Engineer: A histidine sits at the end of a helix, near an arginine-rich stretch, in this CAP domain-containing protein from a Microthrixaceae bacterium. The target sequence is: MKTRAKTLLLVPVLAFLLAGCEGGEFARSIQLTNQYREAHGVHVVLNNATLQAKAQNWAEVLAAEGRLVHSNLAEGAGGGWHALGENLAMASSIDEAQQLFVNSPSHRRTLVSSRYNQVGVGVATRGGRYYVVQVFGG

The starting binder is an antibody Fv: VH: EVQLVESGGGLVQPGGSLRLSCEASEIDFSKHGFNWVRQAPGKGLEWVSIINAVDETNYADSVKGRFTISRDNSKNTMYLQMNSLRAEDTAVYYCARRLGIDKFDFWGQGTLVTVSS VL: QSVLTQPPSVSAAPGQKVTISCSGSSSDDDLGDVSWYQQLPGTAPKLLIYDDDKRPSGIPDRFSGSKSGTSATLGITGLQTGDEADYYCGTYDFDTETFVFGGGTKLTVL

The predicted pose of the binder on its target:
């Protein structure tokens, strides 16, 4: 709907909100992640365009192959990170993917780590399945 | 300065009940997770329970089904309802704020619960 | 992880260095983020280290933390008589979503 895209207009907020209209899946993933982090008293993570591009490219690879395998974390992440992390899921919805992350000890550790302050999320679909990649940086 | 003050401890017989309170001052209580940690005389620390900022709770196996944690954000107060008390529940009970999963950054001075016939 | 093991006691002279170990049991590298607490006699615990190696504001840099595999270590340099206390490690158990403390280590400064 063009009205939603046009009513939400400032440079970084516009990009996020326009991505929310067209890429609502990655915005939802970030929202759920920050709800979980705030419930645990950890500062929110902000979207990072370089990490988002990395995560999106990897999600498309995973969807093409139909399997989950971690990326080379440094590849495509940009420089200057003291820590990087990655969560992967295949699910029927973004909310289910987040539930899979929350229910996995290793993914939970990444979700709530105070080492990260930025995130990029990629989402690809194939065969009625979402392949969700979260790349965290700090 | 953040302060946490426990109250409600005392002497109780086995099978009895007590309710502990933890009042927080000068912090944004509703945005934080709060925990009970106990220490039996001469023993180490034992984590007991958490209530997080969205009222999700969890408990140590040793107290599950007998203890209930709750909070009242309008009073900046956390509670621990302890039922079916046993001698092994005798301890100093601390309330503590937890940030993230491992950062217990503020502690009260504790309240003593003694379970004895 | 249902148990964290610490030595019951350690000792060293003023000015020296001591380390305190904290060992979990696990099938892989899943010891969670480790925190350390100092408990002076008759007082509540005080946070020294969190996220394996981070110091909160007000903790001097002679206290340090590290983790390797299923073991974590608290280091204390330049020992002072005021460091005589019980020291506890703690970690989050991701499988049970509970928290566990080690049994504690009594530090004596001789």

Analyst: Every structure and outcome here is computed, with no laboratory measurement behind it. H: and L: mark the binder's heavy and light chains, each numbered sequentially, and target residues have no prefix. The starting design is the incumbent.

Engineer: What does H:I101→Y do in CDR-H3?

Analyst: The starting design has no reliable pose, so the isoleucine has no known contacts. The candidate ranks worse. Its placement is also uncertain, leaving no structural explanation.

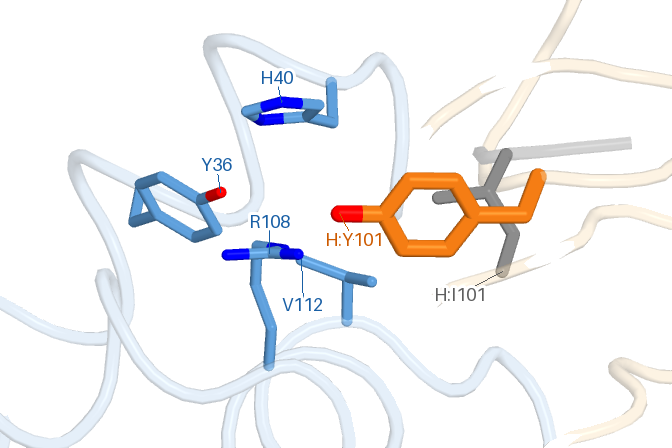
H:I101→Y near target Y36, H40, R108 and V112, with the old side chain gray, the new one orange and the target blue. Only one of the repeated predictions is pictured each time, with dashes for its possible hydrogen bonds; a bond that most other predictions lack is treated as absent in the text.

Engineer: And next door, H:G100→L?

Analyst: The glycine's partners are likewise unknown. This comes out behind in the prediction, still without a settled pose. Leucine may restrict a loop that needs glycine's flexibility.

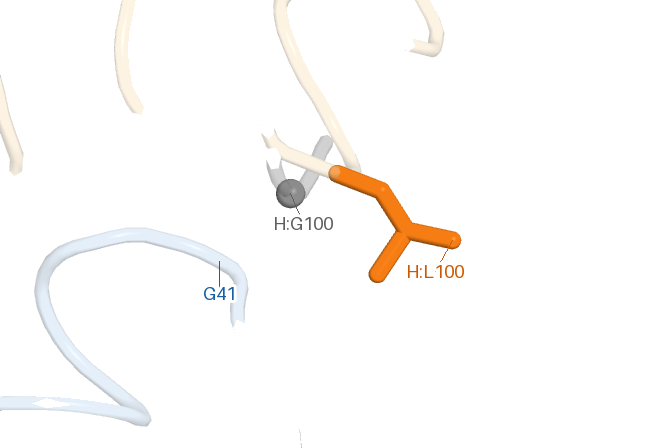
H:G100→L near target G41, with the old binder laid onto the new pose.

Engineer: What about H:K31→V + L:D95→F, in CDR-H1 and CDR-L3?

Analyst: Neither charged residue has an assignable contact. The ranking is about level, so the incumbent stays. The two hydrophobic replacements bring no dependable pose.

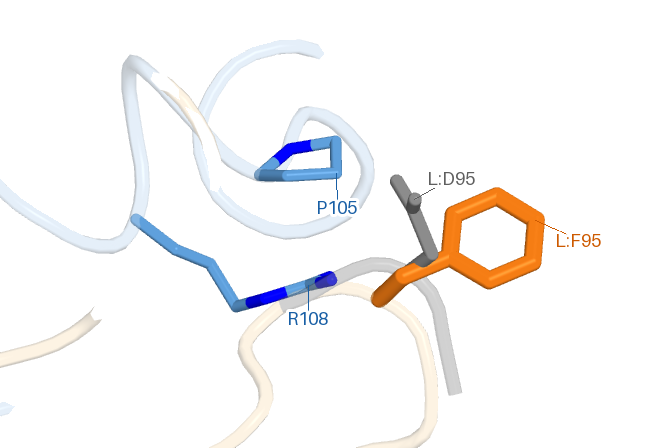
L:D95→F near target P105 and R108.

Engineer: How does H:L99→I + H:G100→T fare?

Analyst: Both sit in CDR-H3, with no established partners. The candidate scores below the incumbent and remains unplaced. Two adjacent beta-branched residues might stiffen the loop.

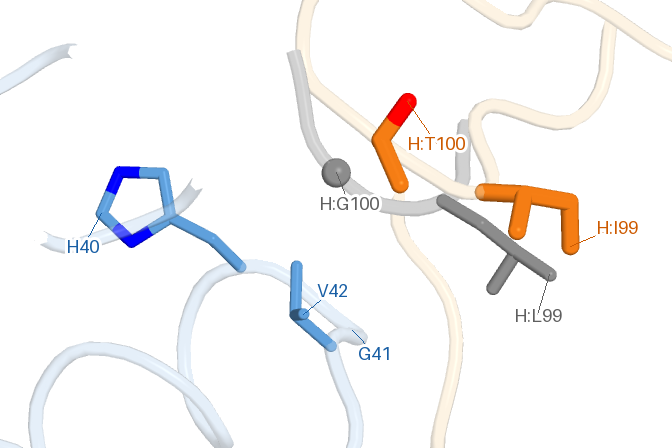
H:L99→I + H:G100→T near target H40, G41 and V42.

Engineer: And H:V54→L + L:F94→V?

Analyst: These CDR-H2 and CDR-L3 residues also lack known contacts. The pair is computed to be unfavorable. With the pose unresolved, I cannot say which swap matters.

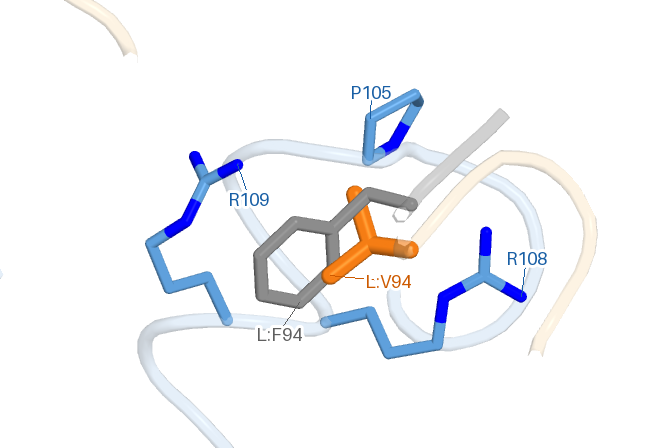
L:F94→V near target P105, R108 and R109.

Engineer: What happens with H:A53→R + H:D55→G in CDR-H2?

Analyst: Neither original residue can be placed against the target. The candidate ranks better and becomes the incumbent, now with a defined pose. H:R53 lies against helical E38 and A39, while H:G55 makes no consistent contact. Adding positive charge and removing negative charge may suit the neighborhood of E38, though the swaps cannot be separated.

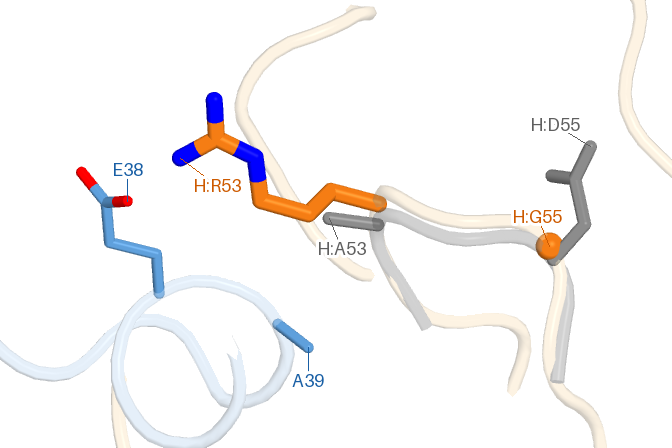
H:A53→R + H:D55→G beside target E38 and A39.

Engineer: From there, H:G100→Y + L:D33→Q?

Analyst: H:G100 makes backbone-to-backbone hydrogen bonds with H40 and G41, and L:D33 in CDR-L1 forms a salt bridge with R115. The candidate falls far behind in the prediction and loses its defined pose. Tyrosine could crowd that close backbone approach, and glutamine gives up the charge pairing. Either might be responsible.

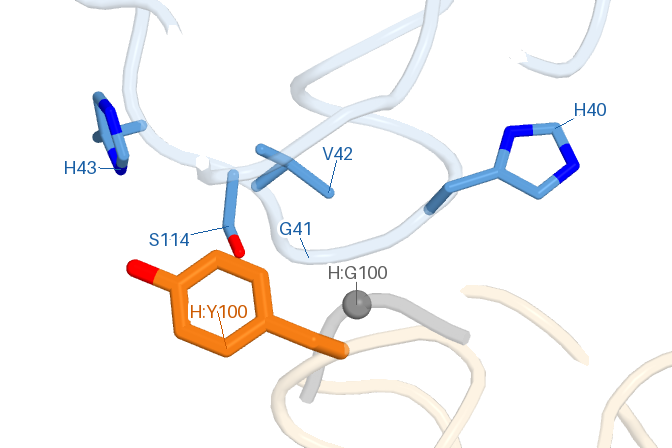
H:G100→Y laid onto the earlier pose, near target H40, G41, V42, H43 and S114.

Engineer: What about L:F94→W alone?

Analyst: The phenylalanine rests on P105, R108 and R109 along a helix, and its backbone hydrogen-bonds to R108. The modelled interface deteriorates sharply. No trustworthy pose remains, suggesting that the larger ring fits this surface poorly.

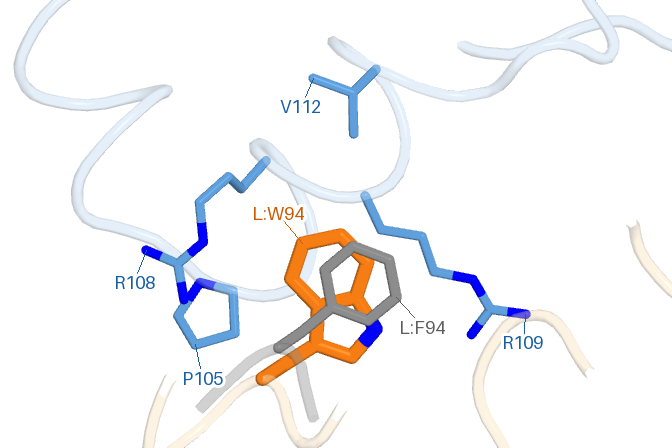
L:F94→W near target P105, R108, R109 and V112.

Engineer: And L:F94→R?

Analyst: It replaces the same ring on the same helix, and ranks far worse. The placement again becomes uncertain. Arginine would bring positive charge beside two target arginines, but with tryptophan also losing, the shared explanation is probably phenylalanine's particular fit.

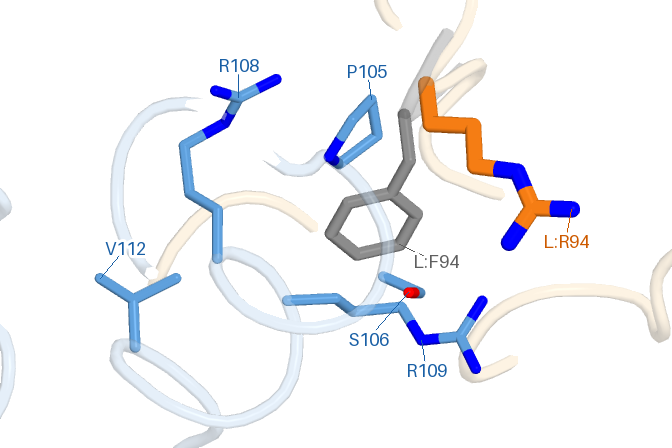
L:F94→R near target P105, S106, R108, R109 and V112.

Engineer: How about H:I101→Y + L:D30→V + L:D51→N?

Analyst: H:I101 touches V112, L:D30 in CDR-L1 grazes R109, and L:D51 in CDR-L2 hydrogen-bonds to S114. The trio scores above the incumbent and replaces it. H:Y101 spans H40, V42 and V112, L:V30 settles on P105, and L:N51 keeps the S114 bond. Elsewhere, the L:L31 backbone bonds to R109, L:F94 reaches V112, and L:K67 is no longer near the like-charged R115. H:R53 loses its packing on E38, and H:G100 its bond to H40.

Broader nonpolar packing may explain the gain. The tyrosine lost when tried alone in the starting design, so its value may depend on context, or the other swaps may carry it.

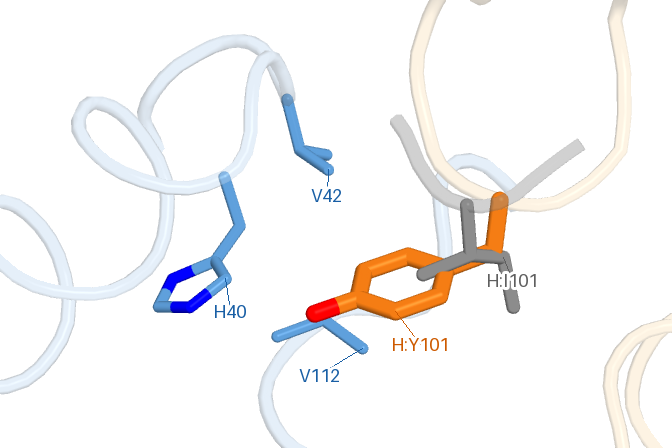
H:I101→Y against target H40, V42 and V112.

Engineer: What does H:V54→I + L:Y92→T do?

Analyst: H:V54 sits on A39, while L:Y92 in CDR-L3 has no persistent target contact. The modelled interface improves, and both swaps are kept. H:I54 still covers A39, and L:T92 stays off the target. The backbones of L:D28 and L:D29 gain hydrogen bonds to R109, L:N51 meets R115, and L:K67 is no longer close to R109. The light-chain loops may be seating better, though neither swap is isolated.

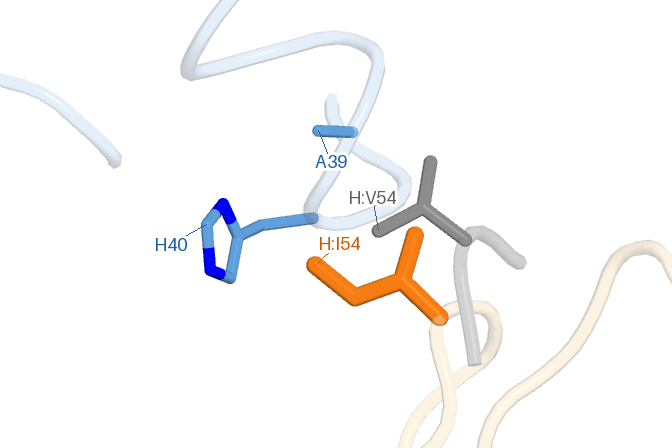
H:V54→I beside target A39 and H40.

Engineer: And H:L99→E?

Analyst: This leucine has no lasting contact with the target. The swap is computed to be favorable and joins the incumbent. Glutamate makes no steady contact either, so contacts do not explain the gain.

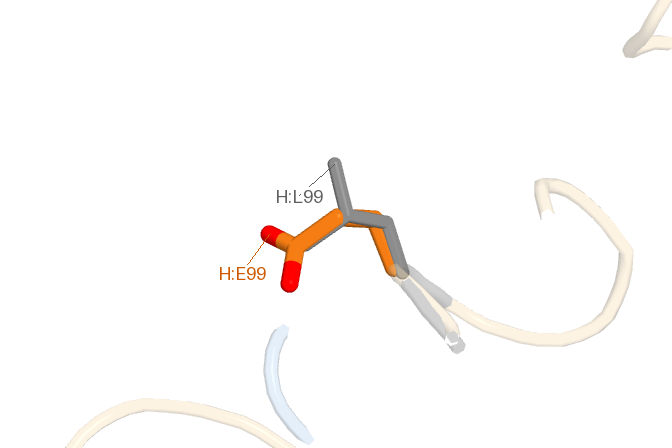
H:L99→E, with no target residue close enough to be drawn.

Engineer: What about L:D95→S?

Analyst: The aspartate only brushes P105. Serine comes out ahead in the prediction and is carried forward. Its contact is just as marginal. A small, neutral residue may suit the loop beside L:F94, but that is conjecture.

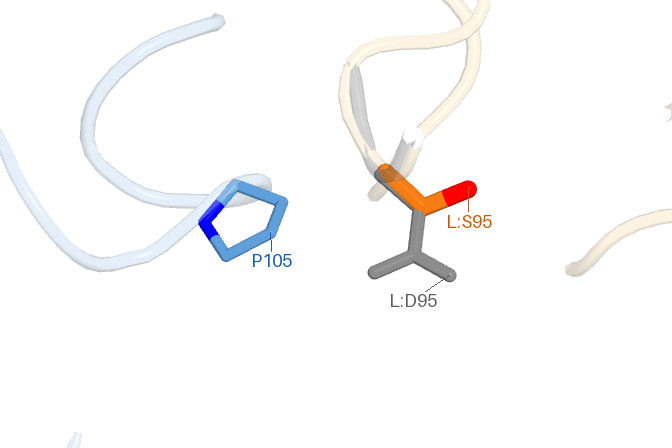
L:D95→S beside target P105.

Engineer: How does L:D33→S + L:F94→S fare?

Analyst: L:D33 now hydrogen-bonds to S113 and leans on R115. L:F94 covers P105, R108, R109 and V112, keeping its backbone bond to R108. The candidate scores far below the incumbent, and its pose is unreliable. Serine probably cannot replace the ring's packing, though losing the aspartate may contribute too.

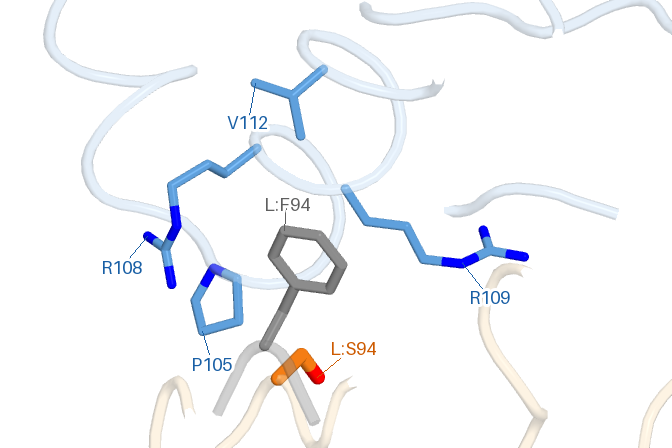
L:F94→S laid onto the earlier pose, near target P105, R108, R109 and V112.

Engineer: And H:G100→L + L:D33→R?

Analyst: H:G100 lightly touches G41 and V42, and L:D33 engages S113 and R115. This ranks far worse, with no credible placement, so the incumbent stays. Leucine may crowd the target loop, while arginine would face the like-charged R115. Their effects cannot be told apart.

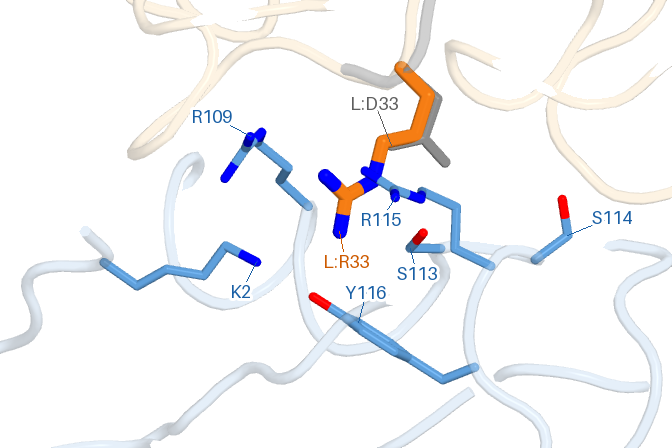
L:D33→R laid onto the earlier pose, near target R109, S113, S114, R115 and Y116.

Engineer: Which design is best overall?

Analyst: The incumbent carrying H:A53→R + H:V54→I + H:D55→G + H:L99→E + H:I101→Y + L:D30→V + L:D51→N + L:Y92→T + L:D95→S. It ranks far better than the start, with a confidently predicted interface, although real binding is unknown. Its sequence is: VH: EVQLVESGGGLVQPGGSLRLSCEASEIDFSKHGFNWVRQAPGKGLEWVSIINRIGETNYADSVKGRFTISRDNSKNTMYLQMNSLRAEDTAVYYCARREGYDKFDFWGQGTLVTVSS VL: QSVLTQPPSVSAAPGQKVTISCSGSSSDDVLGDVSWYQQLPGTAPKLLIYNDDKRPSGIPDRFSGSKSGTSATLGITGLQTGDEADYYCGTTDFSTETFVFGGGTKLTVL

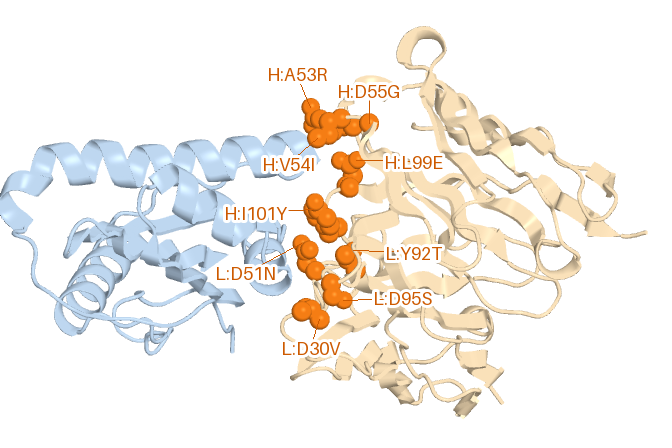
The final complex, with the target pale blue, the binder pale orange and side chains that differ from the start as orange spheres.

Engineer: So what does this target want from a binder?

Analyst: The predictions favor phenylalanine at L:94 against the helix from P105 to V112, a small hydrophobic residue at L:30 on P105, and CDR-L1 backbone bonds to R109. Acidic side chains meet the arginines: L:E97 pairs with R108 and L:D52 with R115, beside L:D33 on S113 and R115 and polar L:N51 on S114.

Around the histidine, the favored design has aromatic H:Y101 bridging H40, V42 and V112, H:E56 hydrogen-bonding to H40, H:I54 on A39, and H:R53 bonding to the backbone of E38. H:E99 and L:S95 are preferred for reasons the contacts leave open.

The predictions argue most clearly against replacing L:F94. They also disfavor adding a side chain at H:G100 or giving up L:D33, although that aspartate only ever changes alongside another swap.